# Side-chain substitutions in a minibinder against GreA

The target was transcription elongation factor GreA.

Target sequence: MSDRIYLTRDGYNRLKEELHLLMTETRKEVLEKIAEARSHGDLSENAEYDAAREEQSQLEAKIGEIENKLASATILDPKQIKTDRVYILTSVKLRNLDAEDEIIEYTLVSSEEADSDLGKISVRSPVGRSLIGKSVGDKVTISVPKGELHYEILDIFVK

Starting binder sequence: SEEQEREDELEIEIIANIWIEDIKEAEGPEAARAIRQEAIDVAVDSFGYDEAMTERVIERLLQ

Predicted complex (target, then binder):
């Protein structure tokens, strides 16, 4: 049973497009690999066939995963989200209390939309959960391997 | 009203869903209860929702 998933319209559409490509182009490529592996007549061919079948199994599992996510998805409109507290799909501006004037920004998203290069963190991550429900001015402590980092919430907004 | 109650339950569901898998994967009933209480505290204390409604929504999400 998969968890309920909250996505933007764009995130939902991206998953639909990925599913379509996996079910069409990627599946065809994997079937071609299986057929080519069968055409060889040695022990190398058997290992190649086994690898291609493993790839097929992984592909079908991925397809099923995305189908379940789409079936469980609820689409949220970011423009209707209040910003008095940190919530899914809000962005938060943080000041590092341990390093004067360092400012960072996170956008809280479902795990399916997480992207560390874009500052999009999962609401289910330890950092994301520590931020949910907080207000401007609240302080948050985040555990890292070197110890603890302390942040203050400066702003909550929707991009 | 029934409309407001339905809207509140949806919002509670969105909030509580953040913790559901951790509750299911918790090592033992005491750990599960602690994580469940965290979800309740956020929904009730931070977002102002009714505690009894929050407990019902979480129970439903856990099946």
């Amino acid at each position: 049973m998969s968890d309920r998933i909250y996505l933007t319209r764009d995130g939902y559409n991206r998953l639909k497009e990925e599913l379509h490509l996996l079910m069409t182009e990627t599946r065809k490529e994997v079937l071609e690999k299986i057929a080519e592996a069968r055409s060889h007549g040695d022990l190398s061919e058997n290992a190649e066939y086994d690898a291609a079948r493993e790839e097929q199994s992984q592909l079908e599992a991925k397809i099923g995963e995305i189908e379940n996510k789409l079936a469980s998805a609820t689409i949220l409109d970011p423009k209707q989200i209040k910003t008095d507290r940190v919530y899914i799909l809000t962005s938060v501006k943080l000041r590092n209390l341990d390093a004067e004037d360092e400012i960072i920004e996170y956008t809280l998203v479902s795990s399916e939309e997480a992207d560390s290069d874009l500052g999009k963190i999962s609401v289910r991550s330890p950092v994301g959960r520590s931020l949910i429900g907080k207000s401007v001015g609240d302080k948050v402590t985040i555990s890292v391997p070197k110890g603890e980092l302390h942040y203050e919430i400066l702003d909550i907004f929707v991009k | 009203s029934e409309e407001q109650e339905r809207e509140d339950e949806l919002e509670i569901e969105i909030i509580a869903n953040i913790w559901i898998e951790d509750i299911k994967e918790a090592e033992g009933p005491e750990a599960a209860r602690a994580i469940r209480q965290e979800a309740i505290d956020v929904a009730v204390d931070s977002f102002g929702y009714d505690e009894a409604m929050t407990e019902r929504v979480i129970e439903r999400l856990l099946q």

All structures and binding effects described here were computed rather than measured, and they may be mistaken.

## The first helix and the loop after it

The starting binder was the initial template, the best design so far against which each new one was compared. The first design carried Glu13Asp, shortening a side chain that formed a salt bridge with GreA Arg4. Predicted affinity decreased, and the substitution was not retained. The bridge survived, and although binder Ile15 lost contact with target Tyr87, neighboring residues gained packing, so the contacts offered no clear explanation.

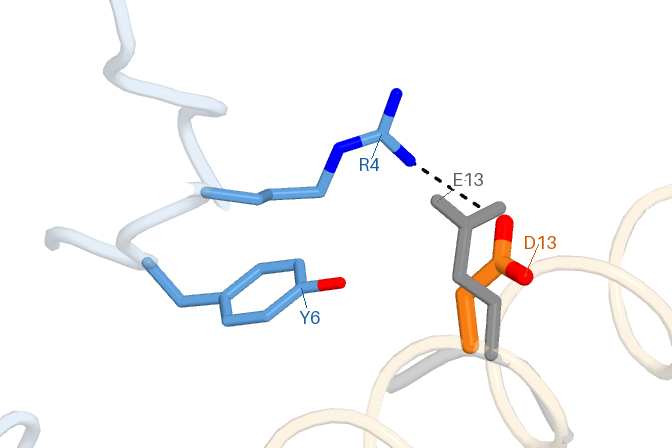
Glu13Asp beside GreA Arg4 and Tyr6, with the old side chain gray, the new one orange and target residues blue. These views use one predicted model apiece and draw its polar contacts as dashes; the text counts only contacts that most of the models share.

Ser1Asn+Asn17Trp replaced a terminal serine with no steady contact and a first-helix asparagine that hydrogen-bonded to GreA Tyr6. This design was predicted to bind far more tightly and became the template. Asn1 remained unengaged, whereas Trp17 packed against target Tyr6, Val123 and Arg124 and hydrogen-bonded to the Arg4 backbone and, through its own backbone, to Arg124. The indole, with its broad face and hydrogen-bond donor, plausibly suited this site, although neither substitution was tested alone.

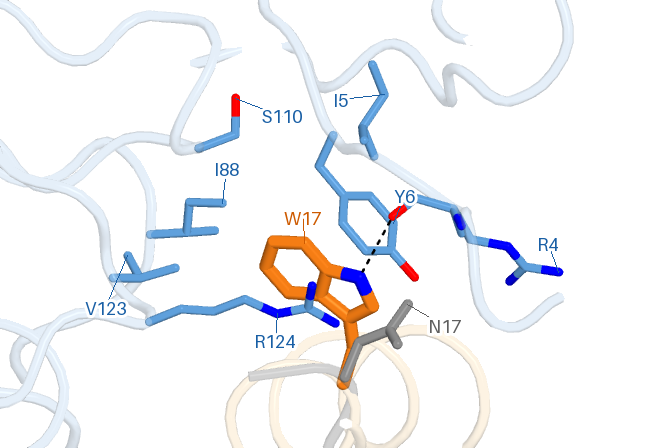
Asn17Trp among GreA Arg4, Tyr6, Val123 and Arg124.

Further along the helix, Glu21Asp+Asp22Thr altered a glutamate that grazed GreA Arg124 and an aspartate paired with GreA Arg129. The combination came out far behind in the prediction and was discarded. Neither new residue held a steady contact, the binder shifted, and its Trp17 and Phe47 lost some packing. Removing the charge opposite Arg129 may have loosened an anchor.

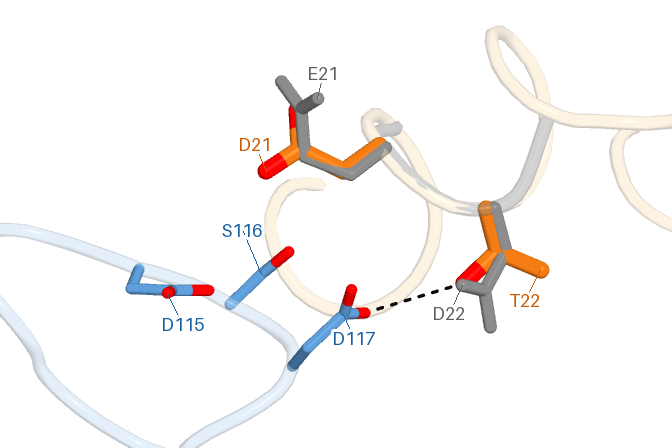
Glu21Asp+Asp22Thr with GreA Asp115, Ser116 and Asp117, the old binder superimposed on the new pose.

Glu27Tyr fell in the following loop, where the glutamate had no lasting contact with GreA. It was computed to be strongly unfavorable, leaving the template unchanged. The variant could not be placed reliably on the target, for reasons the contacts did not reveal.

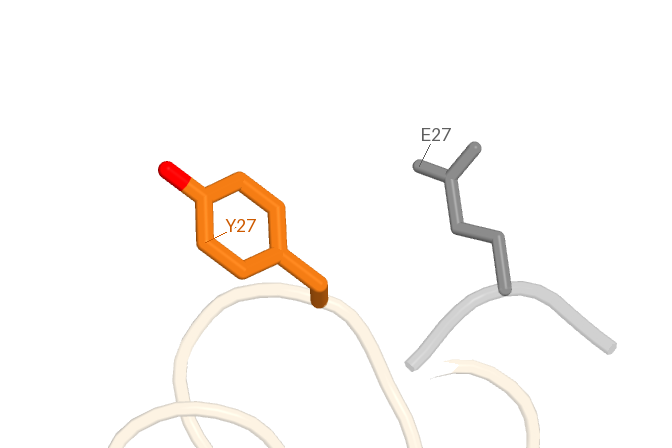
Glu27Tyr superimposed on the earlier pose, with no target residue near enough to draw.

## Around GreA Tyr6 and Tyr87

Ile14Asn put an amide in place of a first-helix side chain that lay against GreA Tyr6 and Tyr87. Predicted affinity decreased sharply, and isoleucine was kept. Asn14 hydrogen-bonded to target Arg4, Tyr6 and Tyr87, but binder Trp17 lost its hydrogen bonds and Ile15 its packing. Polar contacts were apparently a poor exchange for a hydrocarbon surface against the aromatic rings.

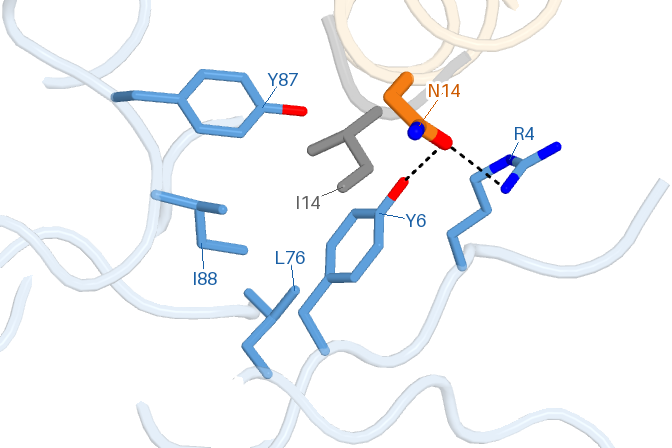
Ile14Asn with GreA Arg4, Tyr6 and Tyr87.

Ile14Thr+Ile18His+Ser46Glu changed the same isoleucine, another resting on GreA Val123, Arg129 and Ile132, and a second-helix serine contacting GreA Arg85 and Gly133. The design was predicted to bind much more weakly and was set aside. No dependable pose emerged. Making both isoleucines polar probably undermined the hydrophobic face, although the glutamate could also have contributed.

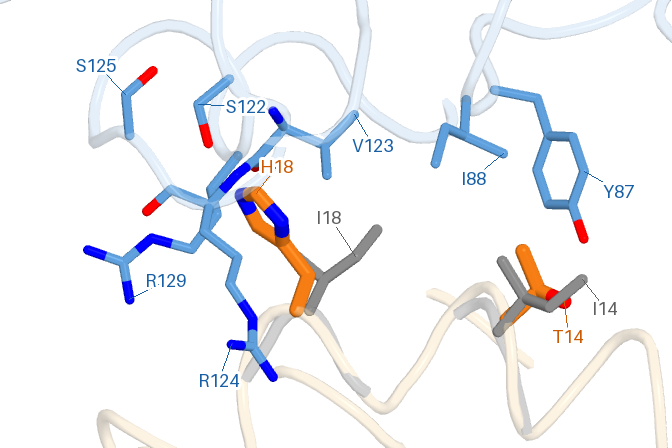
Ile18His and Ile14Thr superimposed on the earlier pose, near GreA Tyr87, Val123 and Arg129.

In Glu11Arg+Glu13Ala+Ile14Val, the original residues respectively brushed GreA Tyr87, paired with Arg4 and packed against Tyr6 and Tyr87. This set finished far behind the template in the prediction and was dropped. Arg11 hydrogen-bonded to the target's Gln80 backbone but approached its Lys82, Ala13 could form no salt bridge, and Val14 still reached both tyrosines. Charge repulsion and the missing bridge were possible causes.

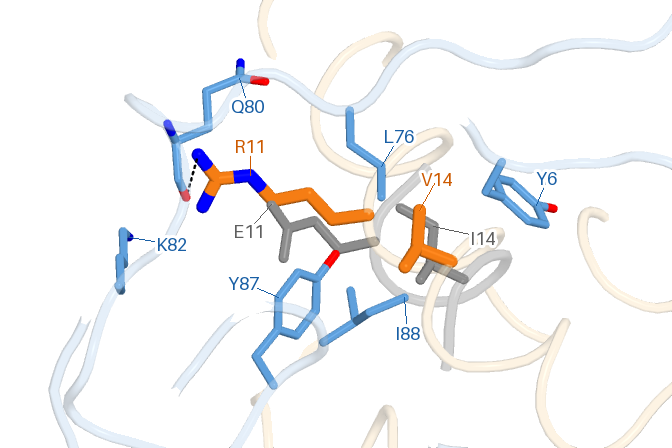
Ile14Val and Glu11Arg with GreA Tyr6, Gln80, Lys82 and Tyr87.

Glu11Asn changed only the glutamate that made slight contact with GreA Tyr87. Predicted affinity increased, and this design became the template. Asn11 both hydrogen-bonded to the tyrosine and packed against it, while binder Trp17 gained packing with target Arg4. A short, neutral amide seemed to fit beside the ring better than a longer acid.

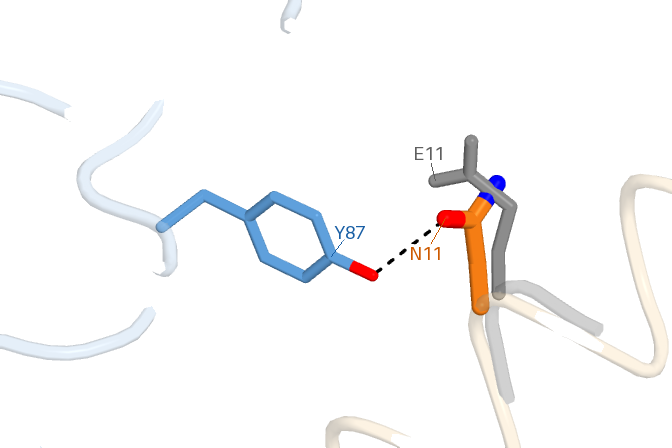
Glu11Asn next to GreA Tyr87.

## The residues facing GreA Val123 to Ile132

Glu21Leu removed a negative charge that lay close to GreA Asp3. The prediction put the variant far behind, so the glutamate stayed. Leu21 found no stable partner. Any relief of repulsion was perhaps outweighed by losing a long acidic side chain able to reach target Arg124.

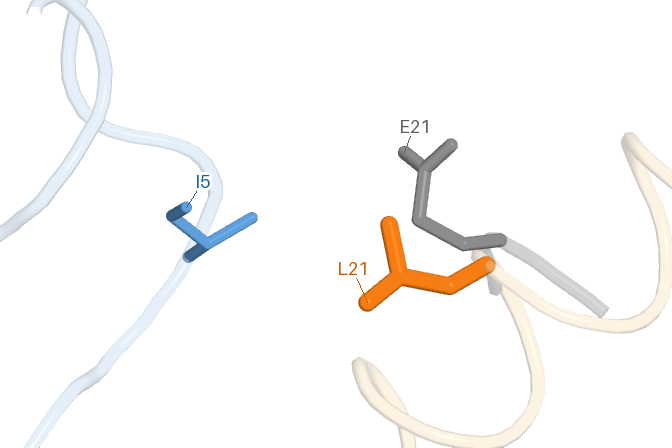
Glu21Leu near GreA Ile5, with the old binder superimposed on the new pose.

Glu13Asp+Ile18Gln+Trp19Phe involved the salt bridge to GreA Arg4, the isoleucine against Val123, Arg129 and Ile132, and a tryptophan lying on Arg129. Together they were computed to be highly unfavorable and were rejected. The binder's position became uncertain. A polar residue at 18 may have suited the greasy patch poorly, but its effect could not be separated from the others.

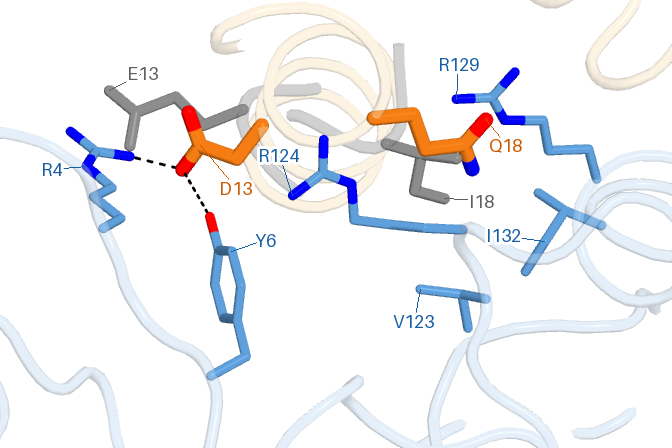
Ile18Gln and Glu13Asp with GreA Arg4, Val123, Arg129 and Ile132.

Ile18Phe+Trp19Phe placed phenyl rings at the two neighboring positions that packed against GreA Arg129. Predicted affinity decreased greatly, and the template stood. Again there was no trustworthy pose. Hydrophobicity alone appeared insufficient: a ring might have crowded position 18, or position 19 might have needed the larger indole.

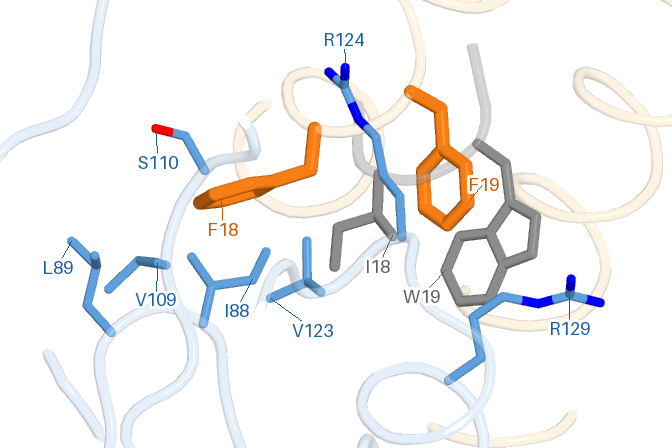
Ile18Phe+Trp19Phe with GreA Val123, Arg124 and Arg129.

## Across the two contacting helices

On the second helix, Ser46Leu enlarged a residue that touched GreA Gly133 and hydrogen-bonded through its backbone to Arg85. The variant was predicted to bind more weakly and was not adopted. Both contacts persisted, leaving the cause unclear, though a small side chain may have sat more easily against the target loop.

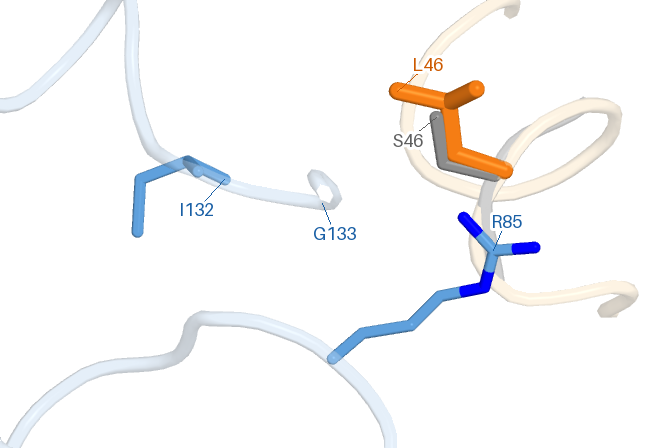
Ser46Leu beside GreA Arg85, Ile132 and Gly133.

Ile14Val+Val42Pro+Leu61Asn spanned all three helices. Ile14 had packed against GreA Tyr6, Leu76 and Tyr87, Val42 had grazed Ile132, and Leu61 had rested on Arg4. The design came out behind in the prediction and went no further. Val14 exchanged target Leu76 for Ile88 and Asn61 hydrogen-bonded to Arg4, while binder Asn11 lost its side-chain bond to Tyr87 and Phe47 its packing on Ile132. Proline may also have distorted the second helix.

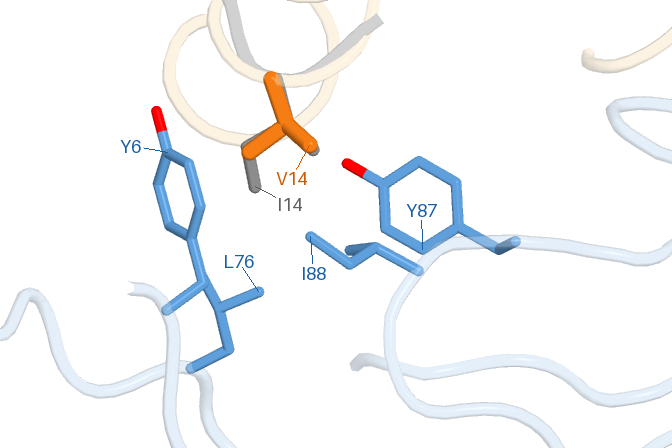
Ile14Val among GreA Tyr6, Leu76, Tyr87 and Ile88.

Asn11Trp+Ile18Val+Ser46Asp replaced the partner of GreA Tyr87, the isoleucine spanning Val123, Arg129 and Ile132, and the serine beside Arg85 and Gly133. Much weaker binding was predicted, and none was carried forward. Trp11 packed against target Ile81 and Tyr87, and Asp46 preserved the serine's contacts. Val18, however, reached only Val123, and binder Trp19 left Arg129, suggesting that thinner packing there contributed.

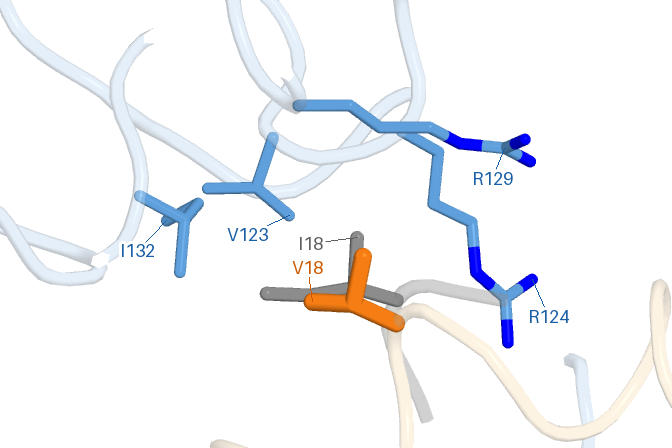
Ile18Val with GreA Val123, Arg129 and Ile132.

Glu13Asp+Asp22Glu+Tyr49Leu changed the acids paired with GreA Arg4 and Arg129, respectively, and a loop tyrosine with no steady contact. The combination was computed to be favorable and became the template. Asp13 gave up the bridge and Leu49 stayed unengaged, but Glu22 both paired with Arg129 and packed against it. Binder Trp17, Trp19 and Ser46 added contacts with target Ser110, Ile132 and Gly133, respectively. Because Glu13Asp alone had been unfavorable, the longer acid at 22 was a plausible contributor, though it was never isolated.

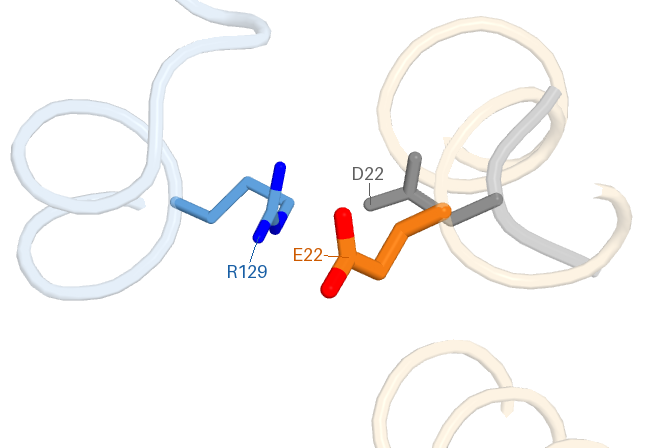
Asp22Glu opposite GreA Arg129.

Leu10Ile+Ile15Val+Phe47Val altered a leucine that skimmed GreA Tyr6 and Leu76, an isoleucine on Tyr87, and a second-helix phenylalanine against Arg85, Tyr87, Ile132 and Gly133. Predicted affinity decreased steeply, and the template was retained. No reliable placement was found. Shrinking two side chains around Tyr87 probably removed too much packing.

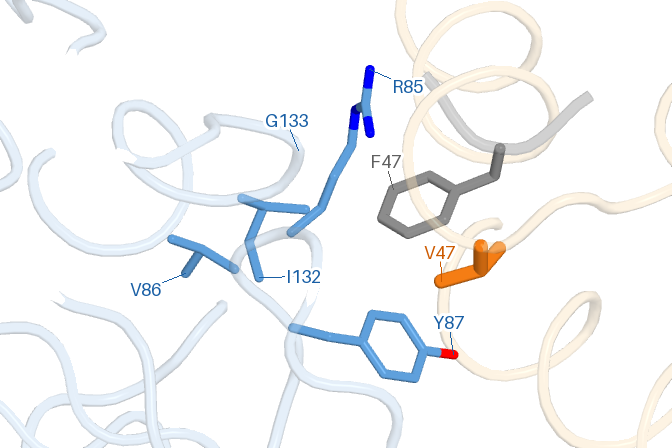
Phe47Val with GreA Arg85, Tyr87, Ile132 and Gly133.

## What GreA wants from a binder

The best design carried Ser1Asn+Glu11Asn+Glu13Asp+Asn17Trp+Asp22Glu+Tyr49Leu. Its interface was modelled with confidence, and it was predicted to bind far more tightly than the starting binder.

Final binder sequence: NEEQEREDELNIDIIAWIWIEEIKEAEGPEAARAIRQEAIDVAVDSFGLDEAMTERVIERLLQ

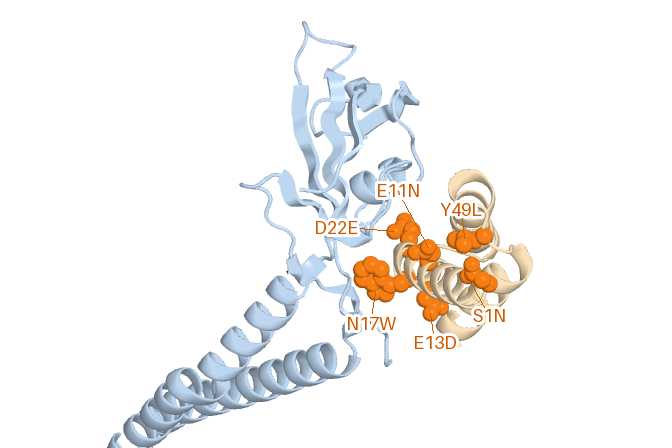
The final complex, with GreA pale blue, the binder pale orange and side chains that differ from the start as orange spheres.

The predictions favored a hydrophobic first-helix face: Ile14 and Ile15 against the target's Tyr87, Trp17 between its Tyr6, Val123 and Arg124, and Ile18 and Trp19 against its Arg129 and Ile132. Around this face they favored a small amide at binder position 11 for Tyr87, and glutamates at 21 and 22, which in the final model formed salt bridges with Arg124 and Arg129. On the second helix they favored a small serine at 46 beside target Gly133 and the aromatic Phe47 across Arg85, Tyr87 and Ile132.

The predictions disfavored a polar residue at 14, leucine at 21 or 46, and tyrosine at 27 despite its distance from the target. Designs that replaced Ile18, shrank Trp19 or Phe47, removed the charge at 22 or put a positive charge at 11 also fell behind, although each of those changes was tested only in combination.